# Design review of a minibinder for a Bet v I/Major latex protein domain

The starting design is a 93-residue minibinder that lays its fourth helix across the target, a Bet v I/Major latex protein domain-containing protein from Poales. All structures and binding effects described here come from computer prediction, not experiment.

Target sequence: MEGSLCHEFQTDLPASDVWEVYGSLALGELVPQLLPQVLSKVELVEGDGGAGTVLRVTFPPTGTSGPASYKEKFTVIDNEKYIKEATVIEGGFLDLGFQKYIVRLEIVRQEDGTTIIK

Starting design: GPKTPEEISIEALESLLKKFPNSKRTRKRLEKAKSGDFEGLFKIKEFSKGDEDSKEEKIIALAILFTLERMYAYYNVLKGDAPNSTYTYERNN

Modelled complex:
Amino acid sequence: MEGSLCHEFQTDLPASDVWEVYGSLALGELVPQLLPQVLSKVELVEGDGGAGTVLRVTFPPTGTSGPASYKEKFTVIDNEKYIKEATVIEGGFLDLGFQKYIVRLEIVRQEDGTTIIK
Amino acid sequence: GPKTPEEISIEALESLLKKFPNSKRTRKRLEKAKSGDFEGLFKIKEFSKGDEDSKEEKIIALAILFTLERMYAYYNVLKGDAPNSTYTYERNN
């Protein structure tokens, strides 16, 4: 089975401010600090935040019904178009039987100065 | 037993509200989570006049929402439902 789902968020922040976090290592650093009940740890395995970067994401112990951790690779980082793709390369959804699992983000500047994250 | 996506979402939004107690947007999201309207958390498209959330607060809220969306996608897959976040997948039958 193969599928693709999209969700949009909207913010009044400029697109460049959103990209500074989503297109870098900052997002992975913030989430475990703010929401340890959702993500226990994010470790930089390889790279510097650009394309080719690999992270290991670890779930908290109380999330016992699924995989404990996974690796994702930043397979696309486009700093001009604000496009990021992170592909699960080990663990996570792959342990649940998925052959492919890719999270894609696109940060779109609107004419009114607001931003859509899709 | 493990926490439900509802419980985790409420806790996350409550934590955000403790950090930014005057955030009207975060209060709206918390109200939606408590009422069971989790799709509404991710579809807030309007900006209220007088919503003076700081840049830091907005960035942190977005990071939380992105994280919660991935959590919901994970739980939906565990229930046998299609994921509900911005990603592409291929599943073995």

At one end of that helix, binder Lys55 and Lys58 form salt bridges with target Asp17 and Asp12. In the middle, binder Leu62 and Phe66 pack against target Tyr22 and nearby hydrophobic residues. At the far end, binder Tyr74 and Val77 meet target Phe93, and a binder strand follows. Replacements always refer to the binder.

1. Phe47→Ile and Phe66→Tyr leave computed binding essentially unchanged, so the start remains the running best. In a binder loop, Ile47 keeps target Gln10, Asp12 and Thr114 but loses Thr11. On helix 4, Tyr66 keeps target Tyr22, Leu27 and Leu105 but loses Val103. Both replacements are fairly conservative, which may be why the pair is tolerated.

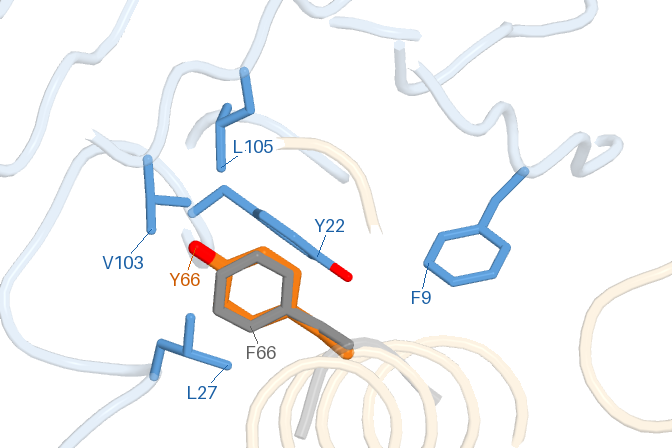
Phe66→Tyr, with the old side chain in gray, the new one in orange and target residues, including Tyr22, Leu27 and Val103, in blue. These views use one predicted model apiece and draw its polar contacts as dashes; some don't hold up in repeat predictions, and the text doesn't count them.

2. Phe66→Asp with Asn84→Ser is predicted to stabilize the complex and becomes the running best. Asp66 gives up the ring's packing on target Leu27, Val103 and Leu105, but accepts a hydrogen bond from target Tyr22. Loop position 84 has no steady contact before or after. The new polar pairing is the likelier cause, although the two replacements are not separated.

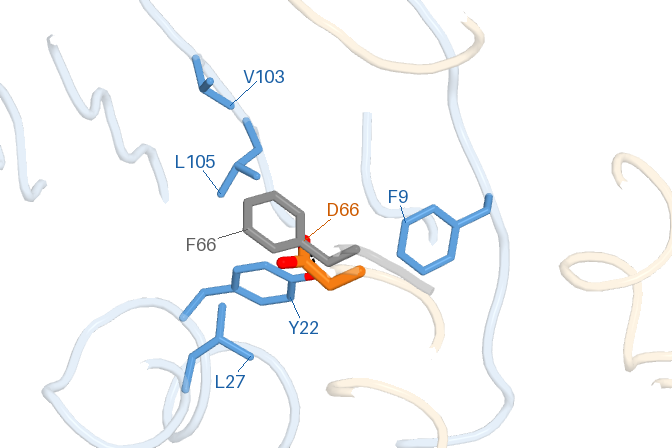
Phe66→Asp among target Phe9, Tyr22, Leu27, Val103 and Leu105.

3. With Arg91→Leu and Asn93→Ser, computed binding goes down sharply, and the pair is dropped. On the binder strand, Leu91 packs against target Phe98 as arginine did and adds a backbone hydrogen bond to target Met1, which the terminal Ser93 only grazes. Binder Phe42 loses target Phe9, but the contacts do not explain so large a fall.

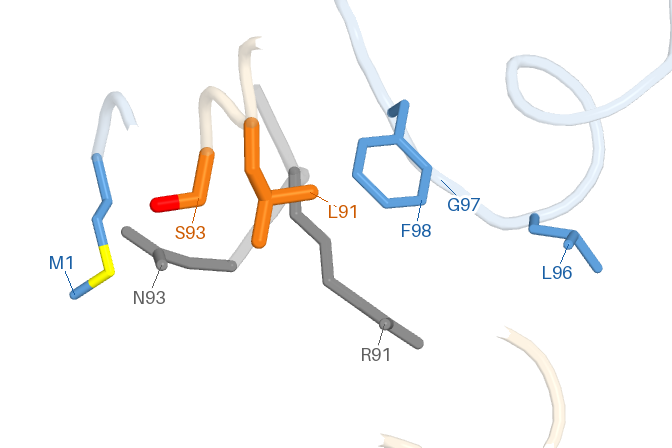
Arg91→Leu and Asn93→Ser near target Met1, Gly97 and Phe98.

4. Pro83→Asp with Glu90→Thr underperforms in silico and is not kept. Loop position 83 hardly reaches target Leu5 in either form. Thr90 preserves the strand's backbone hydrogen bonds to target Gln99 and Lys100, but packs on target Glu2 and Gln99 instead of Lys100. Removing a negative charge beside that lysine may be the cost.

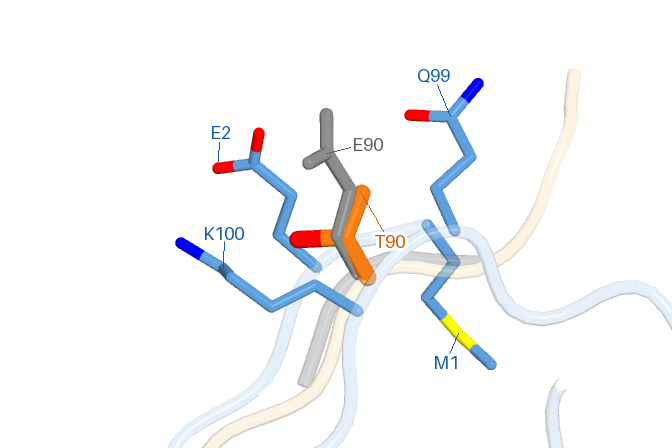
Glu90→Thr beside target Glu2, Gln99 and Lys100.

5. The candidate carrying Arg70→Ile and Ser85→Trp is expected to be a much weaker binder and is set aside. Arg70 on helix 4 only brushed target Val103 and Leu105, and Ile70 finds no steady partner. The bulky loop residue Trp85 merely skims target Leu5. The binder shifts, and its Leu62 loses target Tyr22, so the added hydrophobic bulk seems to disturb the fit without gaining useful packing.

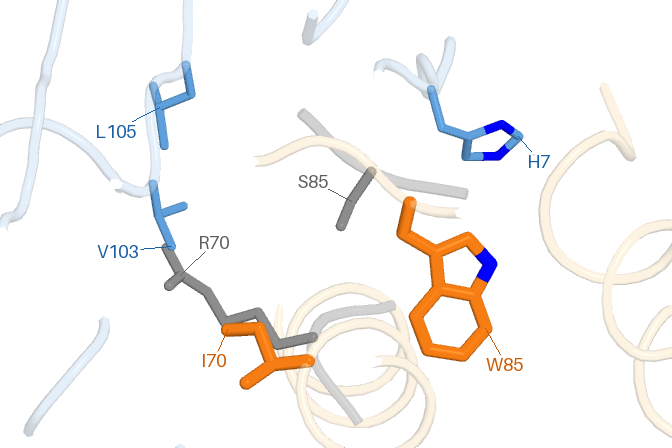
Ser85→Trp and Arg70→Ile with target His7, Val103 and Leu105.

6. Tyr74→Asp and Val77→Ile, both late in helix 4, outperform the running best in silico and are carried forward. Asp74 still touches target Phe93 and adds a hydrogen bond to target Tyr101. Ile77 loses that tyrosine but stays against target Phe93 and Phe98. Binder Glu90 also gains a hydrogen bond to target Gln99 and a salt bridge with Lys100. A second carboxylate paired with a tyrosine hydroxyl plausibly contributes.

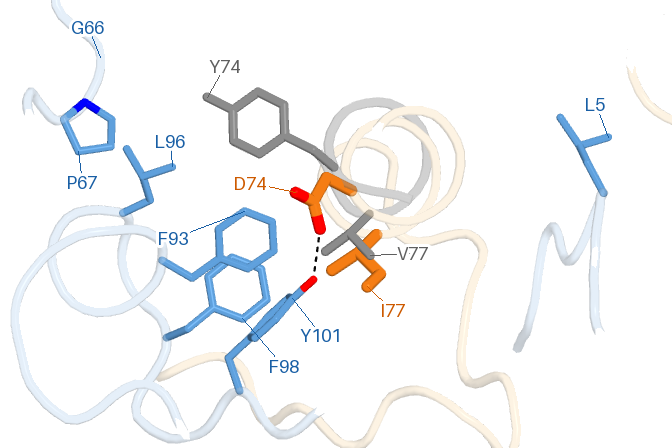
Val77→Ile and Tyr74→Asp near target Phe93, Phe98 and Tyr101.

7. Lys55→Asn with Tyr72→Leu is predicted to destabilize the complex and is discarded. Lys55 formed a salt bridge with target Asp17, whereas the shorter, neutral asparagine only packs on target Leu13. Position 72, also on helix 4, makes no steady contact either way. The binder moves, and the missing charge pair is a reasonable suspect.

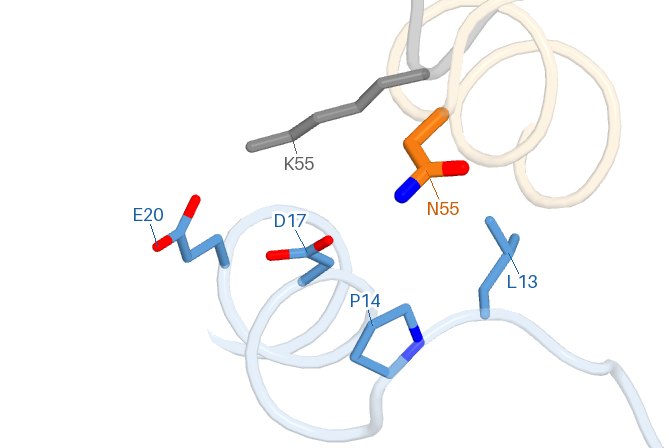
Lys55→Asn near target Leu13, Asp17 and Glu20.

8. Computed binding goes down with Asn76→Val and Ala82→Met, so the running best stands. Val76 on helix 4 turns a glancing touch on target Leu5 into packing, while loop position 82 remains without a steady partner. Binder Glu90 loses its hydrogen bond to target Gln99, and binder Asn92 its backbone bond to target Gly97. These losses may outweigh the small hydrophobic gain.

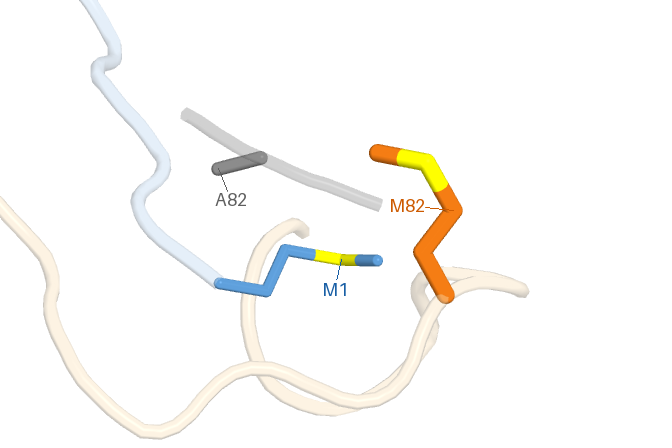
Ala82→Met and target Met1, with the old binder laid onto the new pose.

9. Ile8→Met, Lys58→Met and Arg91→Asn together underperform badly in silico and are not retained. Met8 on helix 1 packs on target Gln37, where isoleucine had only grazed Val38. Met58 keeps target Leu13 but cannot form the lysine's salt bridge with Asp12. Asn91 leaves target Phe98 as the binder shifts. Either loss could matter, since they lie at opposite ends of the interface.

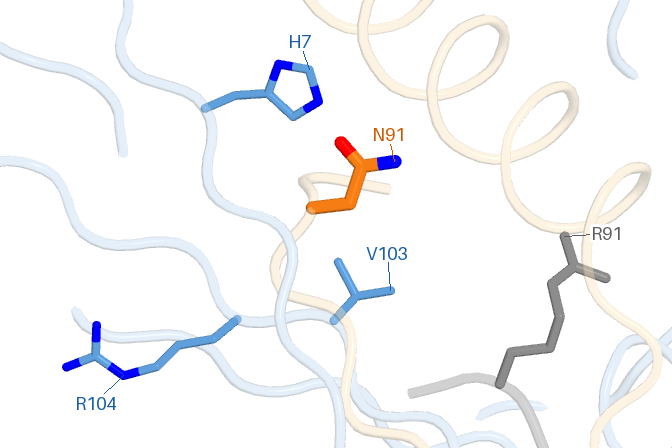
Arg91→Asn near target His7, Val103 and Arg104, with the old binder laid onto the new pose.

10. Arg29→Lys with Leu62→Ile gives what is expected to be a weaker binder, and neither is kept. Position 29 on helix 2 has no steady target contact. Ile62 holds target Phe9 and Tyr22 but trades Val18 and Val21 for Thr11 and Ile117. Isoleucine branches closer to the backbone than leucine, and that shape may suit this hydrophobic pocket less well.

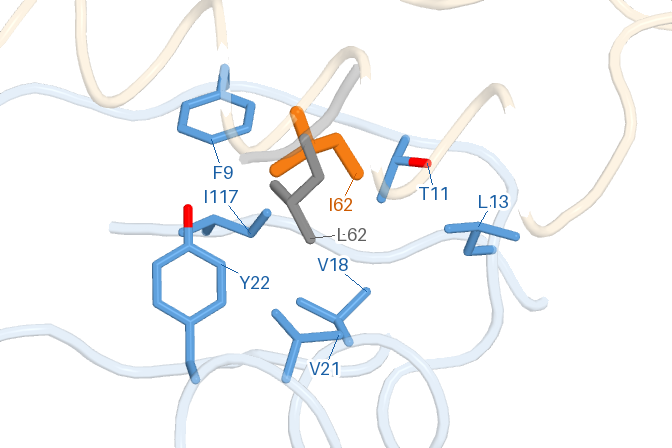
Leu62→Ile among target Phe9, Val18, Val21, Tyr22 and Ile117.

11. Ile64→Val, Asp66→Phe and Ser84→Asn lower computed binding and are rejected. Val64 on helix 4 keeps target Leu34 but loses Leu35. Phe66 packs on target Tyr22 without the aspartate's hydrogen bond, while Asn84 gains a backbone hydrogen bond with target His7. The last two replacements undo candidate 2, so the result is consistent with a preference for aspartate at 66, without isolating it.

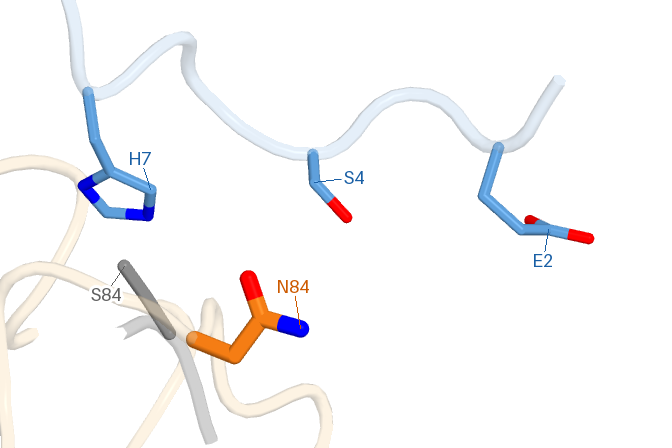
Ser84→Asn near target Glu2, Ser4 and His7.

12. Leu62→Trp with Arg91→Glu is predicted to destabilize the complex severely and goes no further. Trp62 keeps target Val18 and reaches Thr11 and Ile117, but loses Phe9, Val21 and Tyr22, suggesting that it cannot sit where leucine does. Glu91 reverses the charge and loses target Phe98. Binder Thr86 also loses its backbone hydrogen bond to target Arg104.

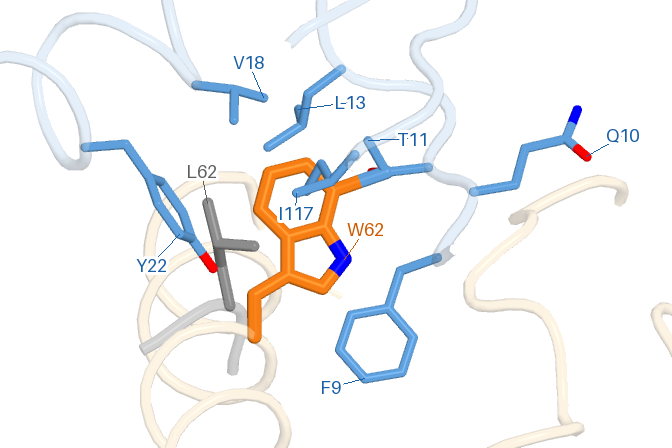
Leu62→Trp among target Phe9, Thr11, Val18, Tyr22 and Ile117.

13. With Lys55→Tyr and Lys58→Ile, computed binding goes down steeply, and the running best is unchanged. Both new side chains pack on target Leu13, and Tyr55 adds target Pro14, but the salt bridges to target Asp17 and Asp12 vanish and the binder shifts. Together with candidates 7 and 9, this suggests that packing is a poor substitute for positive charge at this acidic patch.

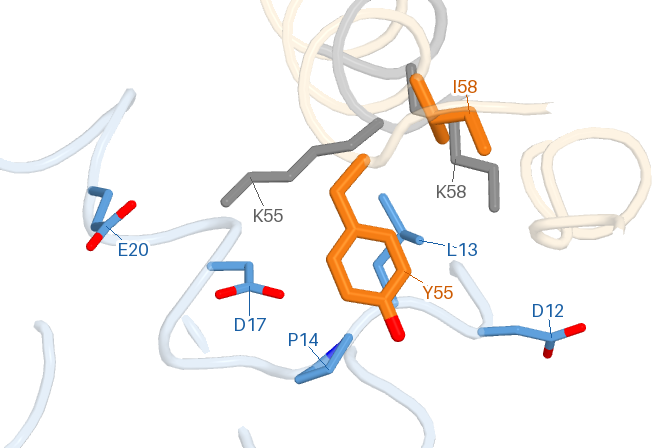
Lys55→Tyr and Lys58→Ile near target Asp12, Leu13, Pro14 and Asp17.

14. Glu46→Leu, Ile64→Val and Thr86→Asn are predicted to stabilize the complex, making a new running best. Glu46, in a binder loop, sat near the like charge of target Asp12, whereas Leu46 packs on target Phe9. Asn86 keeps the backbone bond to target Arg104 and adds a side-chain hydrogen bond to the same backbone. Val64 again loses target Leu35. Because it also appeared in candidate 11, the other two replacements are likelier sources of the gain, though binder Asp51 now approaches target Asp12.

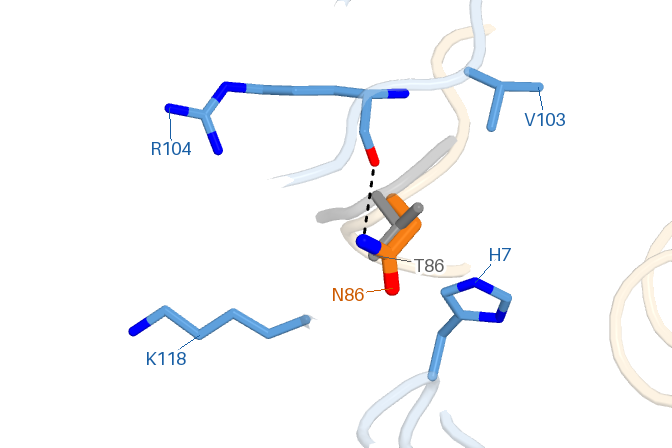
Thr86→Asn near target His7, Val103 and Arg104.

15. Leu65→Arg with Asn92→Asp is expected to make a far weaker binder and is left behind. Arg65 on helix 4 still packs on target Phe9 and adds a hydrogen bond to target His7. Near the binder's end, Asp92 keeps the backbone bond to target Gly97 but loses Phe98 and the hydrogen bond to the Gln99 backbone, bonding to that residue's side chain instead. Placing a charge against Phe9 may be costly, and binder Phe42 loses its contact with that ring.

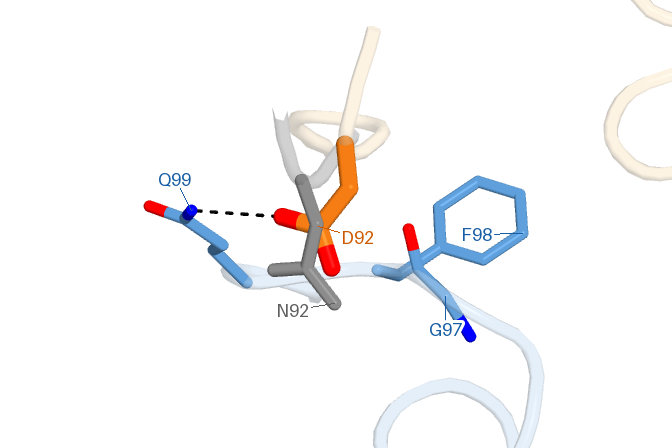
Asn92→Asp beside target Gly97, Phe98 and Gln99.

16. Computed binding goes up with Ala63→Ile and Pro83→Val, and this candidate becomes the running best. Ala63, midway along helix 4, scarcely reached the target, whereas Ile63 packs against target Leu27, Leu30 and Leu34. Position 83 has no steady contact before or after. Filling the space beside three leucines is the most natural explanation, though an effect of the loop replacement cannot be excluded.

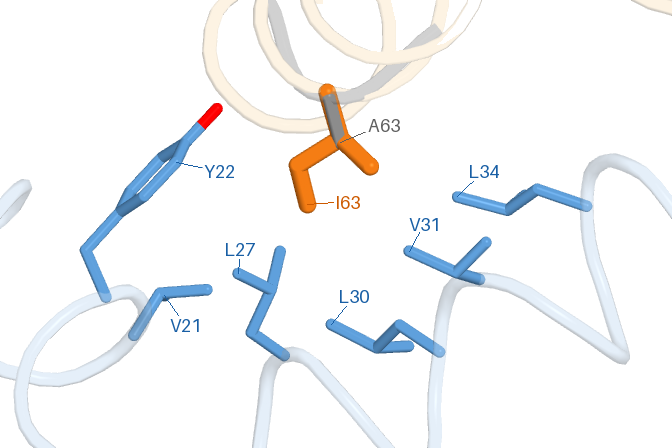
Ala63→Ile among target Tyr22, Leu27, Leu30 and Leu34.

17. Ser85→Pro with Tyr89→Lys underperforms in silico and is not adopted. Loop position 85 has no steady partner in either form. On the strand, Tyr89 packed against target Phe98 and Tyr101, while Lys89 keeps only Tyr101 and adds a backbone bond to target Gly3. The binder shifts, and its Arg70 loses target Tyr101, so the aromatic ring may help seat this region.

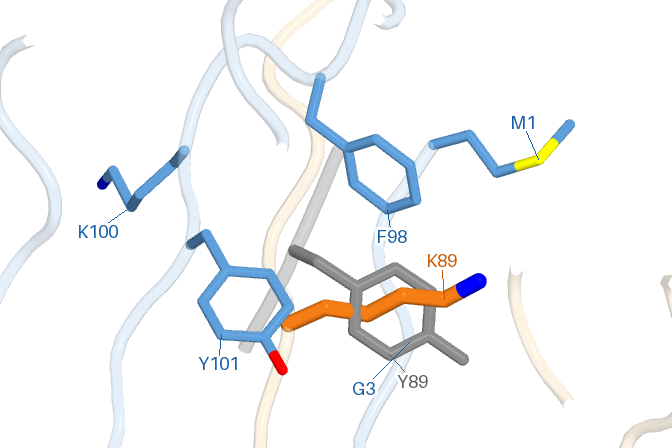
Tyr89→Lys near target Gly3, Phe98 and Tyr101.

The best design overall is candidate 16, which combines the replacements of candidates 2, 6, 14 and 16. It is expected to be a much stronger binder than the start, and its interface is predicted with confidence.

Final design: GPKTPEEISIEALESLLKKFPNSKRTRKRLEKAKSGDFEGLFKIKLFSKGDEDSKEEKIIALIVLDTLERMYADYNILKGDAVSSNYTYERNN

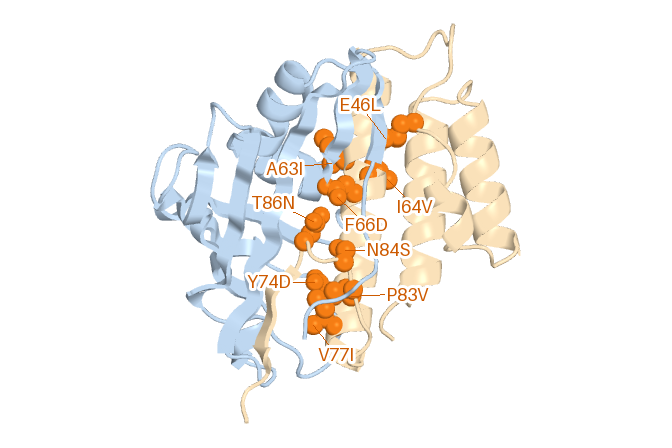
The whole final complex, with the target in pale blue, the binder in pale orange and the side chains that differ from the start as orange spheres.

The predictions favor a binder whose fourth helix matches three kinds of target surface, although these preferences are inferred from replacements made in groups. The acidic patch at target Asp12 and Asp17 favors lysines at binder positions 58 and 55, with leucine in place of glutamate at nearby 46. The hydrophobic middle favors binder Leu62 and Leu65 against target Phe9, and Ile63 against target Leu27, Leu30 and Leu34. The hydroxyls of target Tyr22 and Tyr101 favor aspartates at binder 66 and 74, with Ile77 covering target Phe93 and Phe98.

Beyond the helix, the predictions favor keeping the backbone pairing of binder residues 86 to 92 with target Gly97 to Arg104, along with binder Tyr89 and Arg91 against target Phe98, Glu90 beside target Lys100, and asparagines at 86 and 92. Every candidate that replaces Arg91 fares far worse in silico, even when the Phe98 contact survives. The changes to avoid are neutralizing the two lysines, reshaping or enlarging Leu62, putting a charge at 65, and gaining peripheral contacts at the expense of the strand pairing.